# A nanobody against a YVTN family beta-propeller protein

The starting design was a 116-residue nanobody, set against a largely hydrophobic run of strands and loops in a YVTN family beta-propeller domain-containing protein from an Acidobacteriota bacterium. All structures and outcomes here were predicted by a model, and none was measured.

Target sequence: MKRNFTMCTALLSLFSITTLAARPSGYHIIKKVTVPGTGGWDYVTVDEAGRRVYITHATQVEVLDADTFELVGTIPNTPGAHGVAIVPEFGRGFATAGKSDYVIIFGLKTLKTLSEVKVGKKPDAIIYDPATKHVFAMNGDSDSTTVINAADGKLAGTIDLGGEPELYQP

Starting nanobody: EVQLVESGGGLVQAGGSLRLSCAASGSTFPVLAAGWYRQAPGKQRVVVASIPSIGFPGYSNSVKGRFTISRDNAKNTVYLQMNSLKPEDTAVYYCWLLGSDYKFYWGQGTQVTVSS

Predicted structure:
């Protein structure tokens, strides 16, 4: 009993020291992944719960499996792609197409385009607010923010610094 | 019923500062955005600043770098900090709020007068 307790105590102490000594001191590359296509890229968005990585790349959004880094699909027709917002509670993703002035709405399960919403000039960042259930697209060249209802993908309005905010679906 | 009450206006000398407050009451729905307009005598109402629910405030060019909009969600209050005030900032300042019901709400305004 004493010898077994001494061995268990030494193992516990060794595990404690080993745990502290094994703490990572930084990051390192574990894998490099080739993404197909040409042109520039801008944003990387991680959907940790859905286990996917979204990469905005020129005229499309490439979608990788977050564990294997294999290409699982592509969201097409996003010229000047910048931001991606992922909304699991409604099964939708939202991507800005900065050169066509659209937001592309796609299904998270299918990666198929569901609809396209005309927004302001050069939409860039796009953010989902779970408190309001709305998506906000920041239009860099029109100094405005477009508001989209995340549940149905409909344009709700525009907040514009050049004039009164434009509203709303009656 | 949603009510907006502006406060903090008054008379100030050029180069001075004021802080406007806008307290919202009676609202039970989320706010999509809030902001400030101003209307100078004989002029049309113009946007001063806005802040979407996600943040990322916006400013008209005439106030950029001098004015700061902020929100206190716990108090349901929107602020406008006005620094380096100029006579051309003289106006009635109106708070506005865009609700998730897709309606705009605004108050009665607060007078700001900047003397040279």
């Amino acid at each position: 009993m004493k010898r077994n307790f001494t061995m268990c105590t030494a193992l516990l102490s060794l595990f404690s020291i080993t745990t502290l000594a094994a703490r990572p001191s930084g990051y390192h590359i574990i894998k490099k992944v080739t993404v197909p296509g040409t042109g520039g890229w801008d944003y990387v968005t991680v959907d940790e719960a859905g286990r996917r990585v979204y990469i905005t790349h020129a005229t499309q959004v490439e979608v990788l499996d977050a564990d294997t880094f294999e290409l699982v699909g592509t969201i097409p027709n996003t010229p000047g792609a910048h931001g991606v917002a992922i909304v699991p509670e409604f099964g939708r993703g939202f991507a800005t197409a900065g050169k066509s002035d659209y937001v592309i709405i796609f299904g998270l399960k299918t990666l198929k385009t569901l609809s396209e919403v005309k927004v302001g000039k050069k939409p860039d960042a796009i953010i989902y607010d779970p408190a309001t259930k709305h998506v906000f697209a920041m239009n860099g060249d029109s100094d405005s923010t477009t508001v989209i209802n995340a549940a149905d993908g409909k344009l709700a309005g525009t907040i514009d610094l050049g004039g009164e905010p434009e509203l709303y679906q009656p | 019923e949603v009510q907006l009450v502006e406060s903090g206006g008054g008379l100030v000398q050029a180069g001075g500062s004021l802080r406007l407050s806008c307290a919202a009451s009676g609202s039970t729905f989320p706010v999509l955005a809030a902001g400030w307009y101003r209307q100078a005598p004989g002029k049309q109402r113009v946007v001063v600043a806005s802040i979407p629910s996600i943040g990322f405030p916006g400013y008209s060019n005439s106030v950029k770098g001098r004015f700061t909009i902020s929100r206190d969600n716990a108090k349901n209050t929107v602020y406008l900090q006005m620094n380096s005030l100029k006579p051309e900032d003289t106006a009635v300042y109106y708070c506005w709020l865009l609700g998730s019901d897709y309606k705009f709400y605004w108050g009665q305004g607060t007078q700001v007068t900047v003397s040279s």

Numbering is sequential along each chain and follows no antibody scheme. CDR1 rested on target T132 and H134, while CDR2 covered I127, F136, M138 and I159 and hydrogen-bonded to D129. CDR3 reached from target H134 and N149 to P165 and L167, and the framework met G163 and E164. Each step was compared with the baseline, the best design up to then.

## CDR1 and the CDR2 tip

The first step changed P to R at position 30 and L to Q at position 32, and was far inferior by the score. Both original residues had lain against target T132, the leucine also against H134. The variant could not be placed reliably, so the contacts could not show which polar replacement mattered.

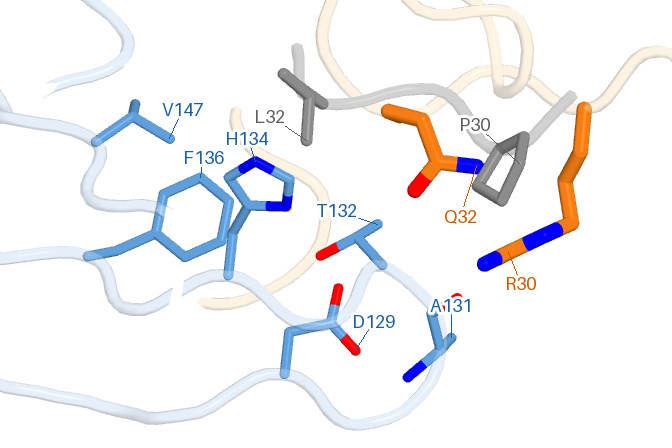
P to R at position 30 and L to Q at position 32 near target T132 and H134, with old side chains gray, new ones orange and target residues blue. Here and below, any dashes link polar atoms that lie close in one sampled model; some don't hold up in repeat predictions, and the text doesn't count them.

Changing I to V at position 54 and F to I at position 56 left the score about level. The valine kept target I127, D129 and F136 but lost M138, while the isoleucine lost I127 and only grazed M138. Binder Y102 gained a hydrogen bond to target Q169, which may have offset this. The starting design remained the baseline.

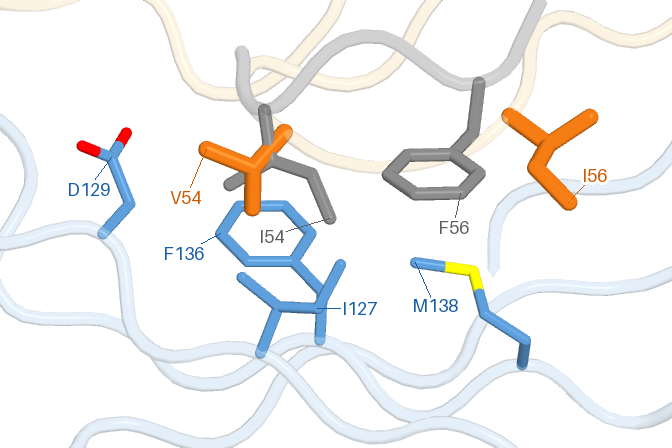
I to V at position 54 and F to I at position 56, with target I127, F136 and M138.

With L to N at position 32 and Y to F at position 59, the design was far inferior by the score. Binder Y59 had hardly reached target L161, and no dependable pose emerged. Losing the leucine's nonpolar cover over target T132 and H134 was a plausible cause, shared with the first step but never isolated.

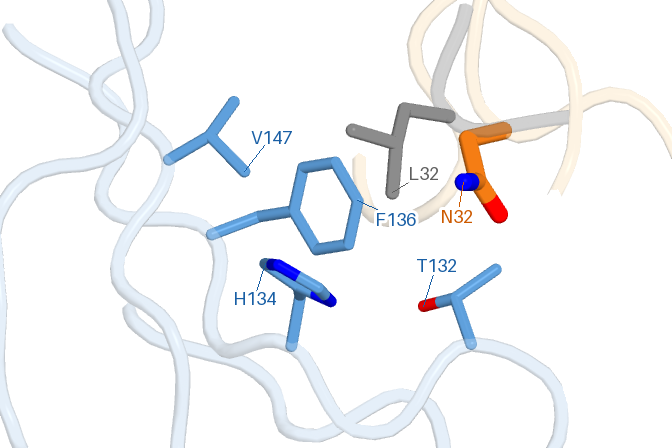
L to N at position 32, near target T132 and H134.

## Around the target's D160–P165 loop

Next came V to I at position 31 and G to D at position 58, which proved far inferior by the score. The original residues had only brushed target T132 and L161, respectively. The variant's placement was uncertain, and such slight contacts did not explain the drop.

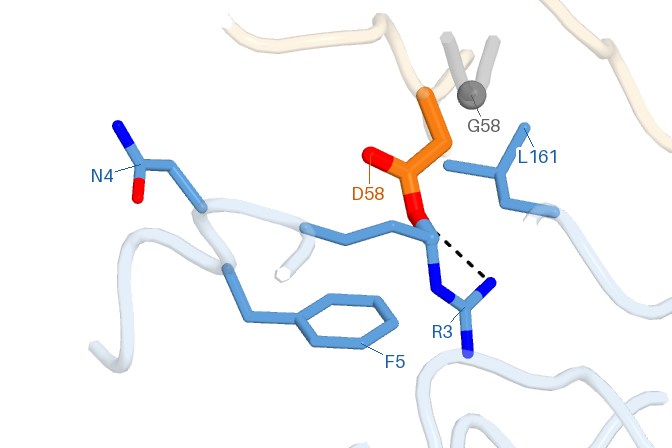
G to D at position 58, with target L161, R3, N4 and F5.

Pairing G to E at position 58 with Y to F at position 102 was also far inferior by the score, and gave no trustworthy pose. Binder Y102 had lain on target H134 and A156 and hydrogen-bonded to H134 and N149. Phenylalanine lacks its hydroxyl, but the added acid at 58 could equally have been responsible.

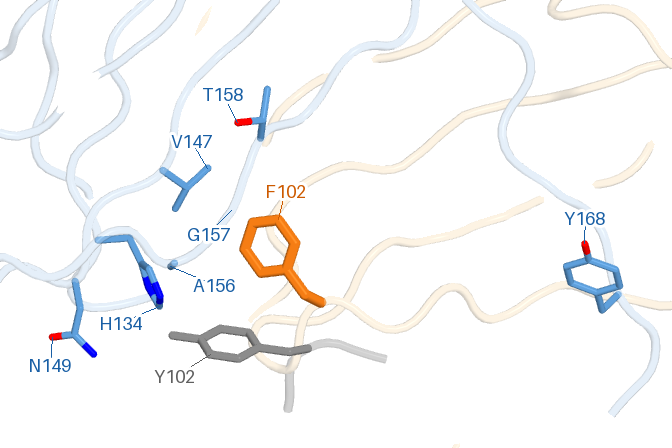
Y to F at position 102, with target H134, N149 and A156.

The combination of S to N at position 50 and F to Y at position 104 was superior by the score and became the baseline. Where the serine had skimmed target I159 and L161, the longer asparagine hydrogen-bonded to the backbone of D160. The tyrosine lost the phenylalanine's packing on target P165 and L167 and found no stable partner. The new bond seemed the likelier benefit, though neither change was tried alone.

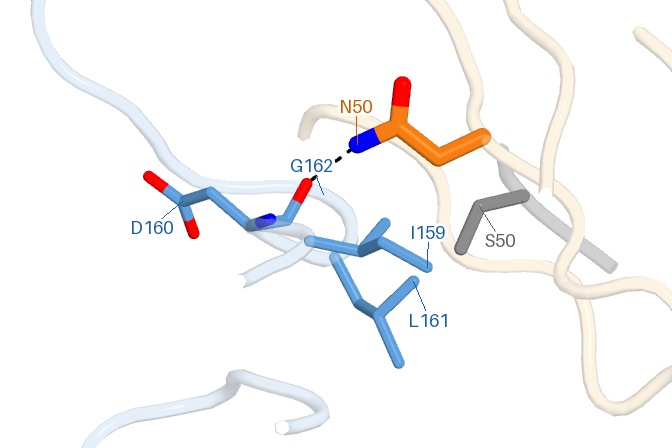
S to N at position 50, beside target I159, D160 and L161.

## The F136–I159 face and its borders

On that baseline, P to G at position 52 with Y to H at position 102 was far inferior by the score. The proline had sat on target F136 and I159, and glycine offers neither its surface nor its rigidity. Histidine might also have fallen short of target H134 and N149. With no convincing pose, both ideas remained conjecture.

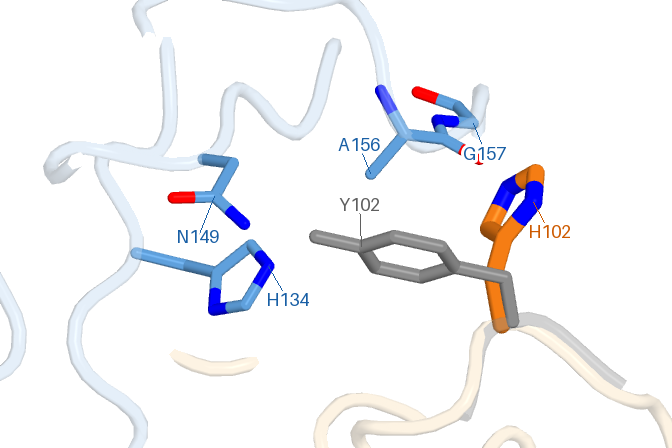
Y to H at position 102, near target H134 and N149.

A step combining P to S at position 30 and P to E at position 52 came out far inferior by the score. It removed the prolines facing target T132, F136 and I159, and the complex was no longer modelled with confidence. A carboxylate would be expected to suit the greasy F136–I159 surface poorly.

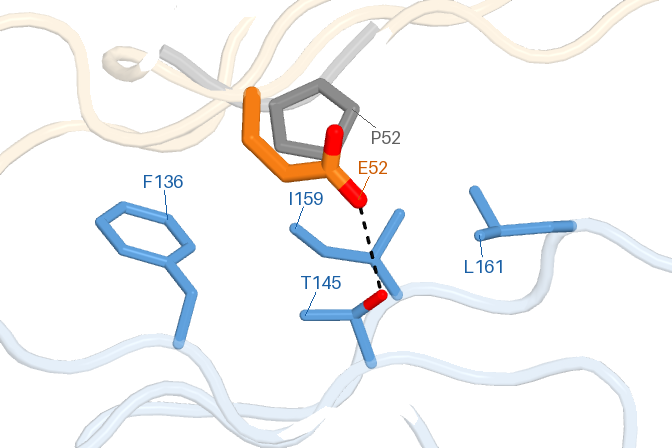
P to E at position 52, with target F136, T145 and I159.

Changing G to V at position 58 and Y to Q at position 104 gave a design superior by the score, and both were carried forward. The valine settled against target D143 and L161, and the glutamine engaged P165, through packing and a backbone hydrogen bond, where the tyrosine had been idle. Binder Y37, V47 and P52 also gained target P165, L161 and T145, respectively. The credit could not be divided, but having D143 nearby suggested that the earlier acids at 58 had met charge repulsion.

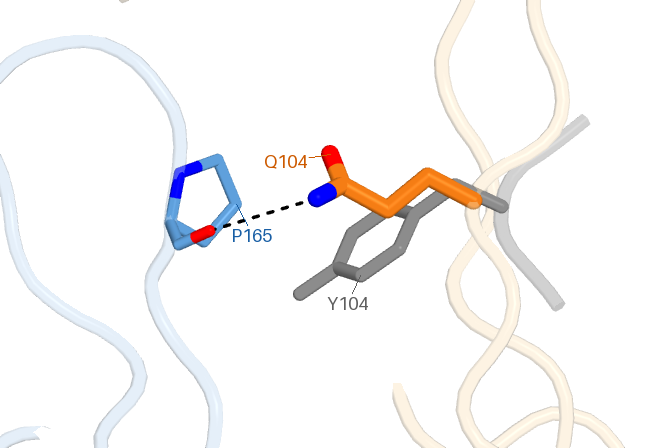
Y to Q at position 104, beside target P165.

P to N at position 52, together with S to Q at position 53, was far inferior by the score. The asparagine kept target F136 and hydrogen-bonded to T145, but lost I159. The glutamine leaned on F136 and gave up the serine's bond to D129. Binder I54 and F56 also slipped off target D129 and I127, respectively, suggesting a disturbed CDR2 loop for which Y102's new contact with target Y168 did not compensate.

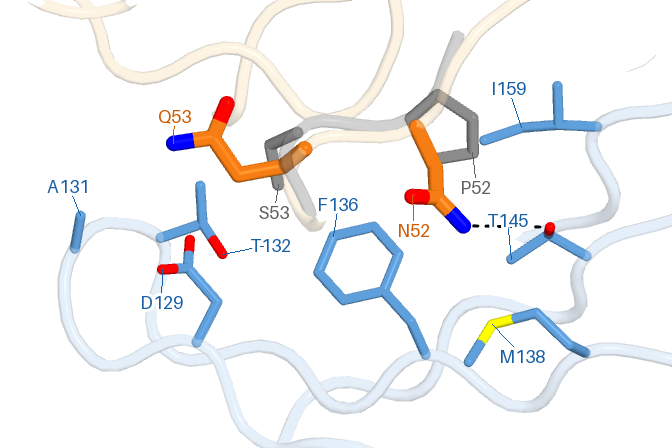
P to N at position 52 and S to Q at position 53, with target D129, F136, T145 and I159.

## CDR3 and the edges of the site

The single change of L to W at position 98 was superior by the score and set a new baseline. The leucine had reached only target L167, whereas the indole spread across V147, A156, G157, I159 and L167. The small A156 and G157 presumably left room for a broad ring to bury this hydrophobic surface.

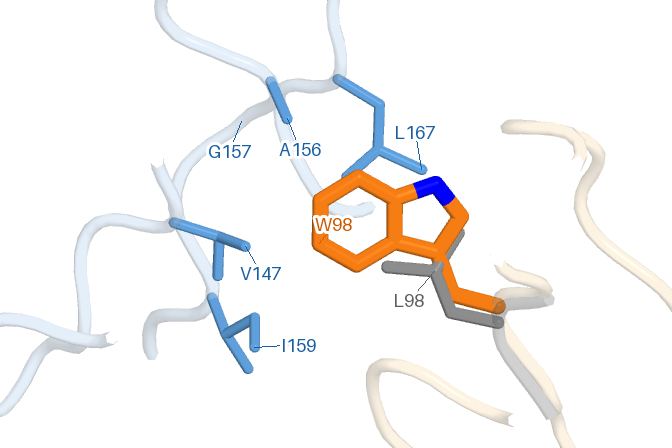
L to W at position 98, with target V147, A156, G157, I159 and L167.

V to I at position 31, now alone, was about even by the score and was not kept. Both side chains just grazed target T132, although binder W106 picked up target P165. This pointed to the aspartate as the trouble in the earlier pair, albeit on a different baseline.

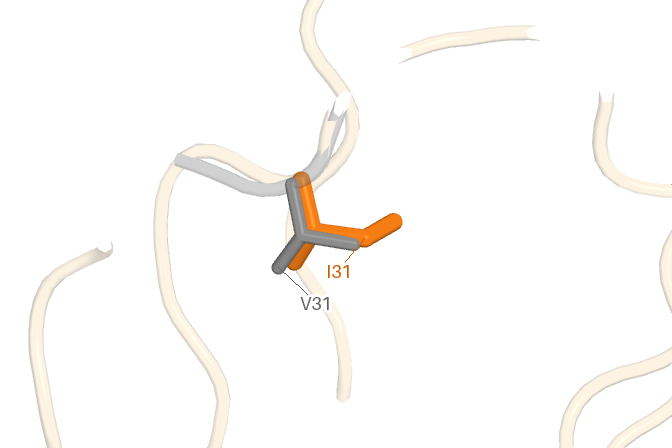
V to I at position 31, with no target residue close enough to draw.

The design with I to A at position 54 and Y to F at position 102 was inferior by the score. The alanine kept target I127 and F136 but lost D129 and M138, while binder P52 lost I159 and F56 lost I127. The phenylalanine lay on target H134 and P170, without the tyrosine's hydrogen bonds or its packing on A156 and Q169. Either set of losses could have accounted for the decline.

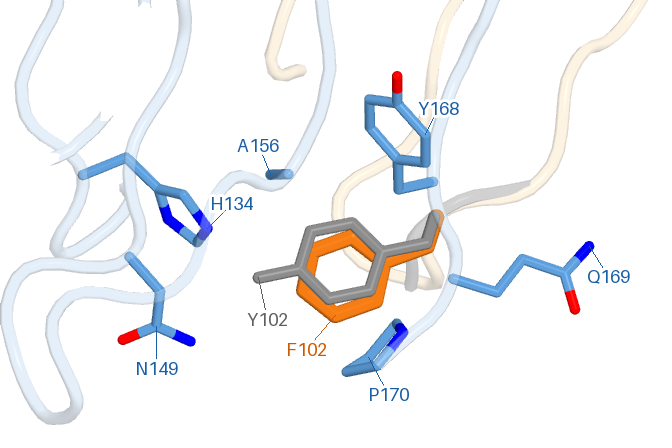
Y to F at position 102, with target H134, N149, A156 and P170.

Changing V to L at position 31 made little difference to the score, and the baseline stood. The leucine stayed at the fringe of target T132, so its extra bulk apparently had nothing to fill.

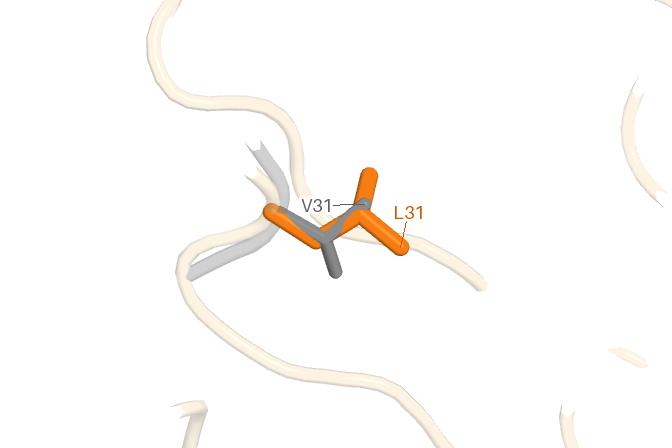
V to L at position 31, with no target residue near enough to show.

I to V at position 54 and F to I at position 56, tried on this baseline, again scored about level. The valine lost target M138, the isoleucine was left skimming it, and binder P52 came away from T145 and I159. Why the thinner packing cost so little was unclear, and the pair was not retained.

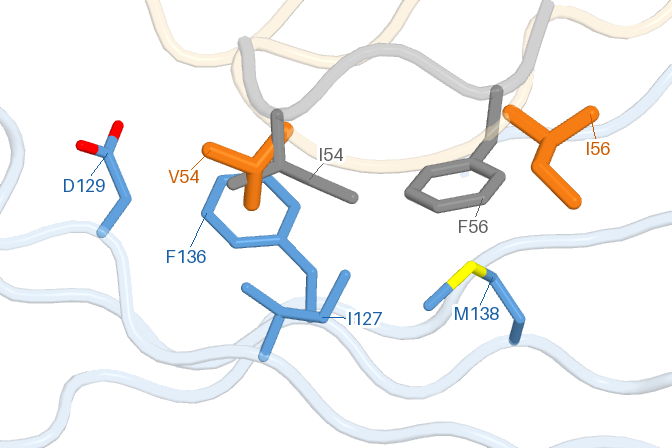
I to V at position 54 and F to I at position 56, near target I127, D129 and M138.

Y to N at position 59 was comparable by the score and was set aside. Neither residue did more than brush target L161, suggesting that the ring contributed little.

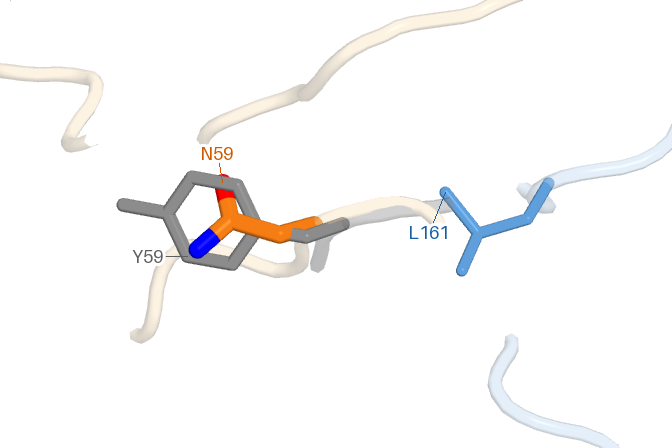
Y to N at position 59, near target L161.

D to N at position 101 with Y to R at position 102 also scored much like the baseline, which was kept. The aspartate had had no consistent partner, and the asparagine only grazed target P170. The arginine gave up target H134, N149 and Q169, but held A156, reached P170 and hydrogen-bonded to the backbone of Y168. One polar anchor seemed to have replaced another.

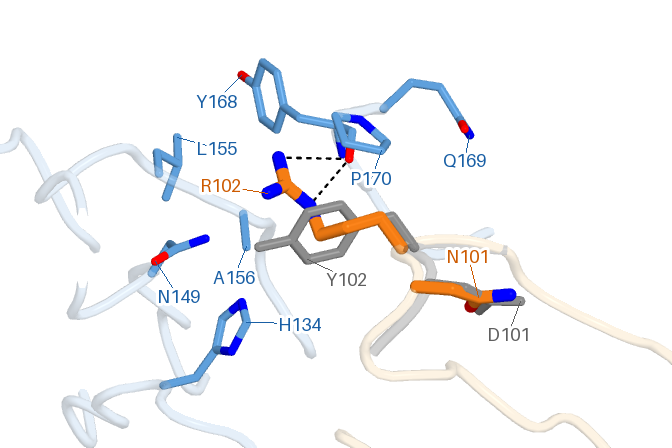
D to N at position 101 and Y to R at position 102, with target A156, Y168 and P170.

## The assembled interface

The best design overall carried N50, V58, W98 and Q104. It was far superior to the start by the score, with a confidently predicted interface.

Final nanobody: EVQLVESGGGLVQAGGSLRLSCAASGSTFPVLAAGWYRQAPGKQRVVVANIPSIGFPVYSNSVKGRFTISRDNAKNTVYLQMNSLKPEDTAVYYCWLWGSDYKQYWGQGTQVTVSS

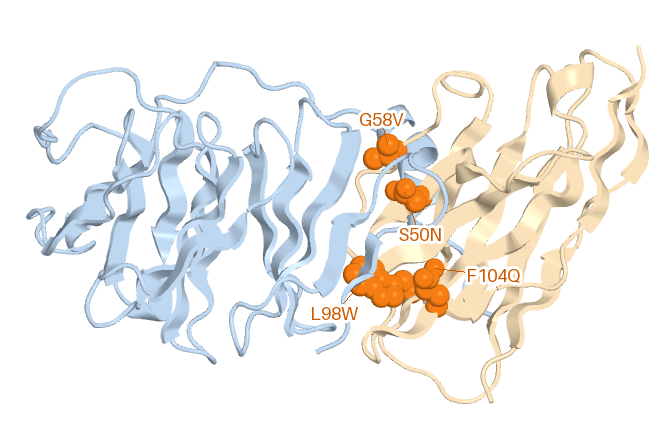
The whole final complex, with the target pale blue, the binder pale orange and side chains that differ from the start as orange spheres.

The predictions favored broad hydrophobic cover held by a few hydrogen bonds. The clearest preference was for tryptophan at binder position 98, over the target's V147, A156, G157, I159 and L167. Other support came from paired changes: asparagine at 50 for the backbone of target D160, valine at 58 against L161, and glutamine at 104, which lay on L167 in the final model.

They also favored keeping binder P52 on target F136 and I159, S53 bonded to D129, and P30 and L32 by T132. Positions 54 and 56 suited medium or large hydrophobes over target I127 and M138. Position 102 seemed to prefer a long side chain with a polar tip, tyrosine or arginine, while 31 and 59 offered little.

The predictions argued against acids at 58, polar residues at 30 or 32, and any tested replacement of P52, and more mildly against alanine at 54 with phenylalanine at 102. None of these changes was tried alone, so each warning remained an inference.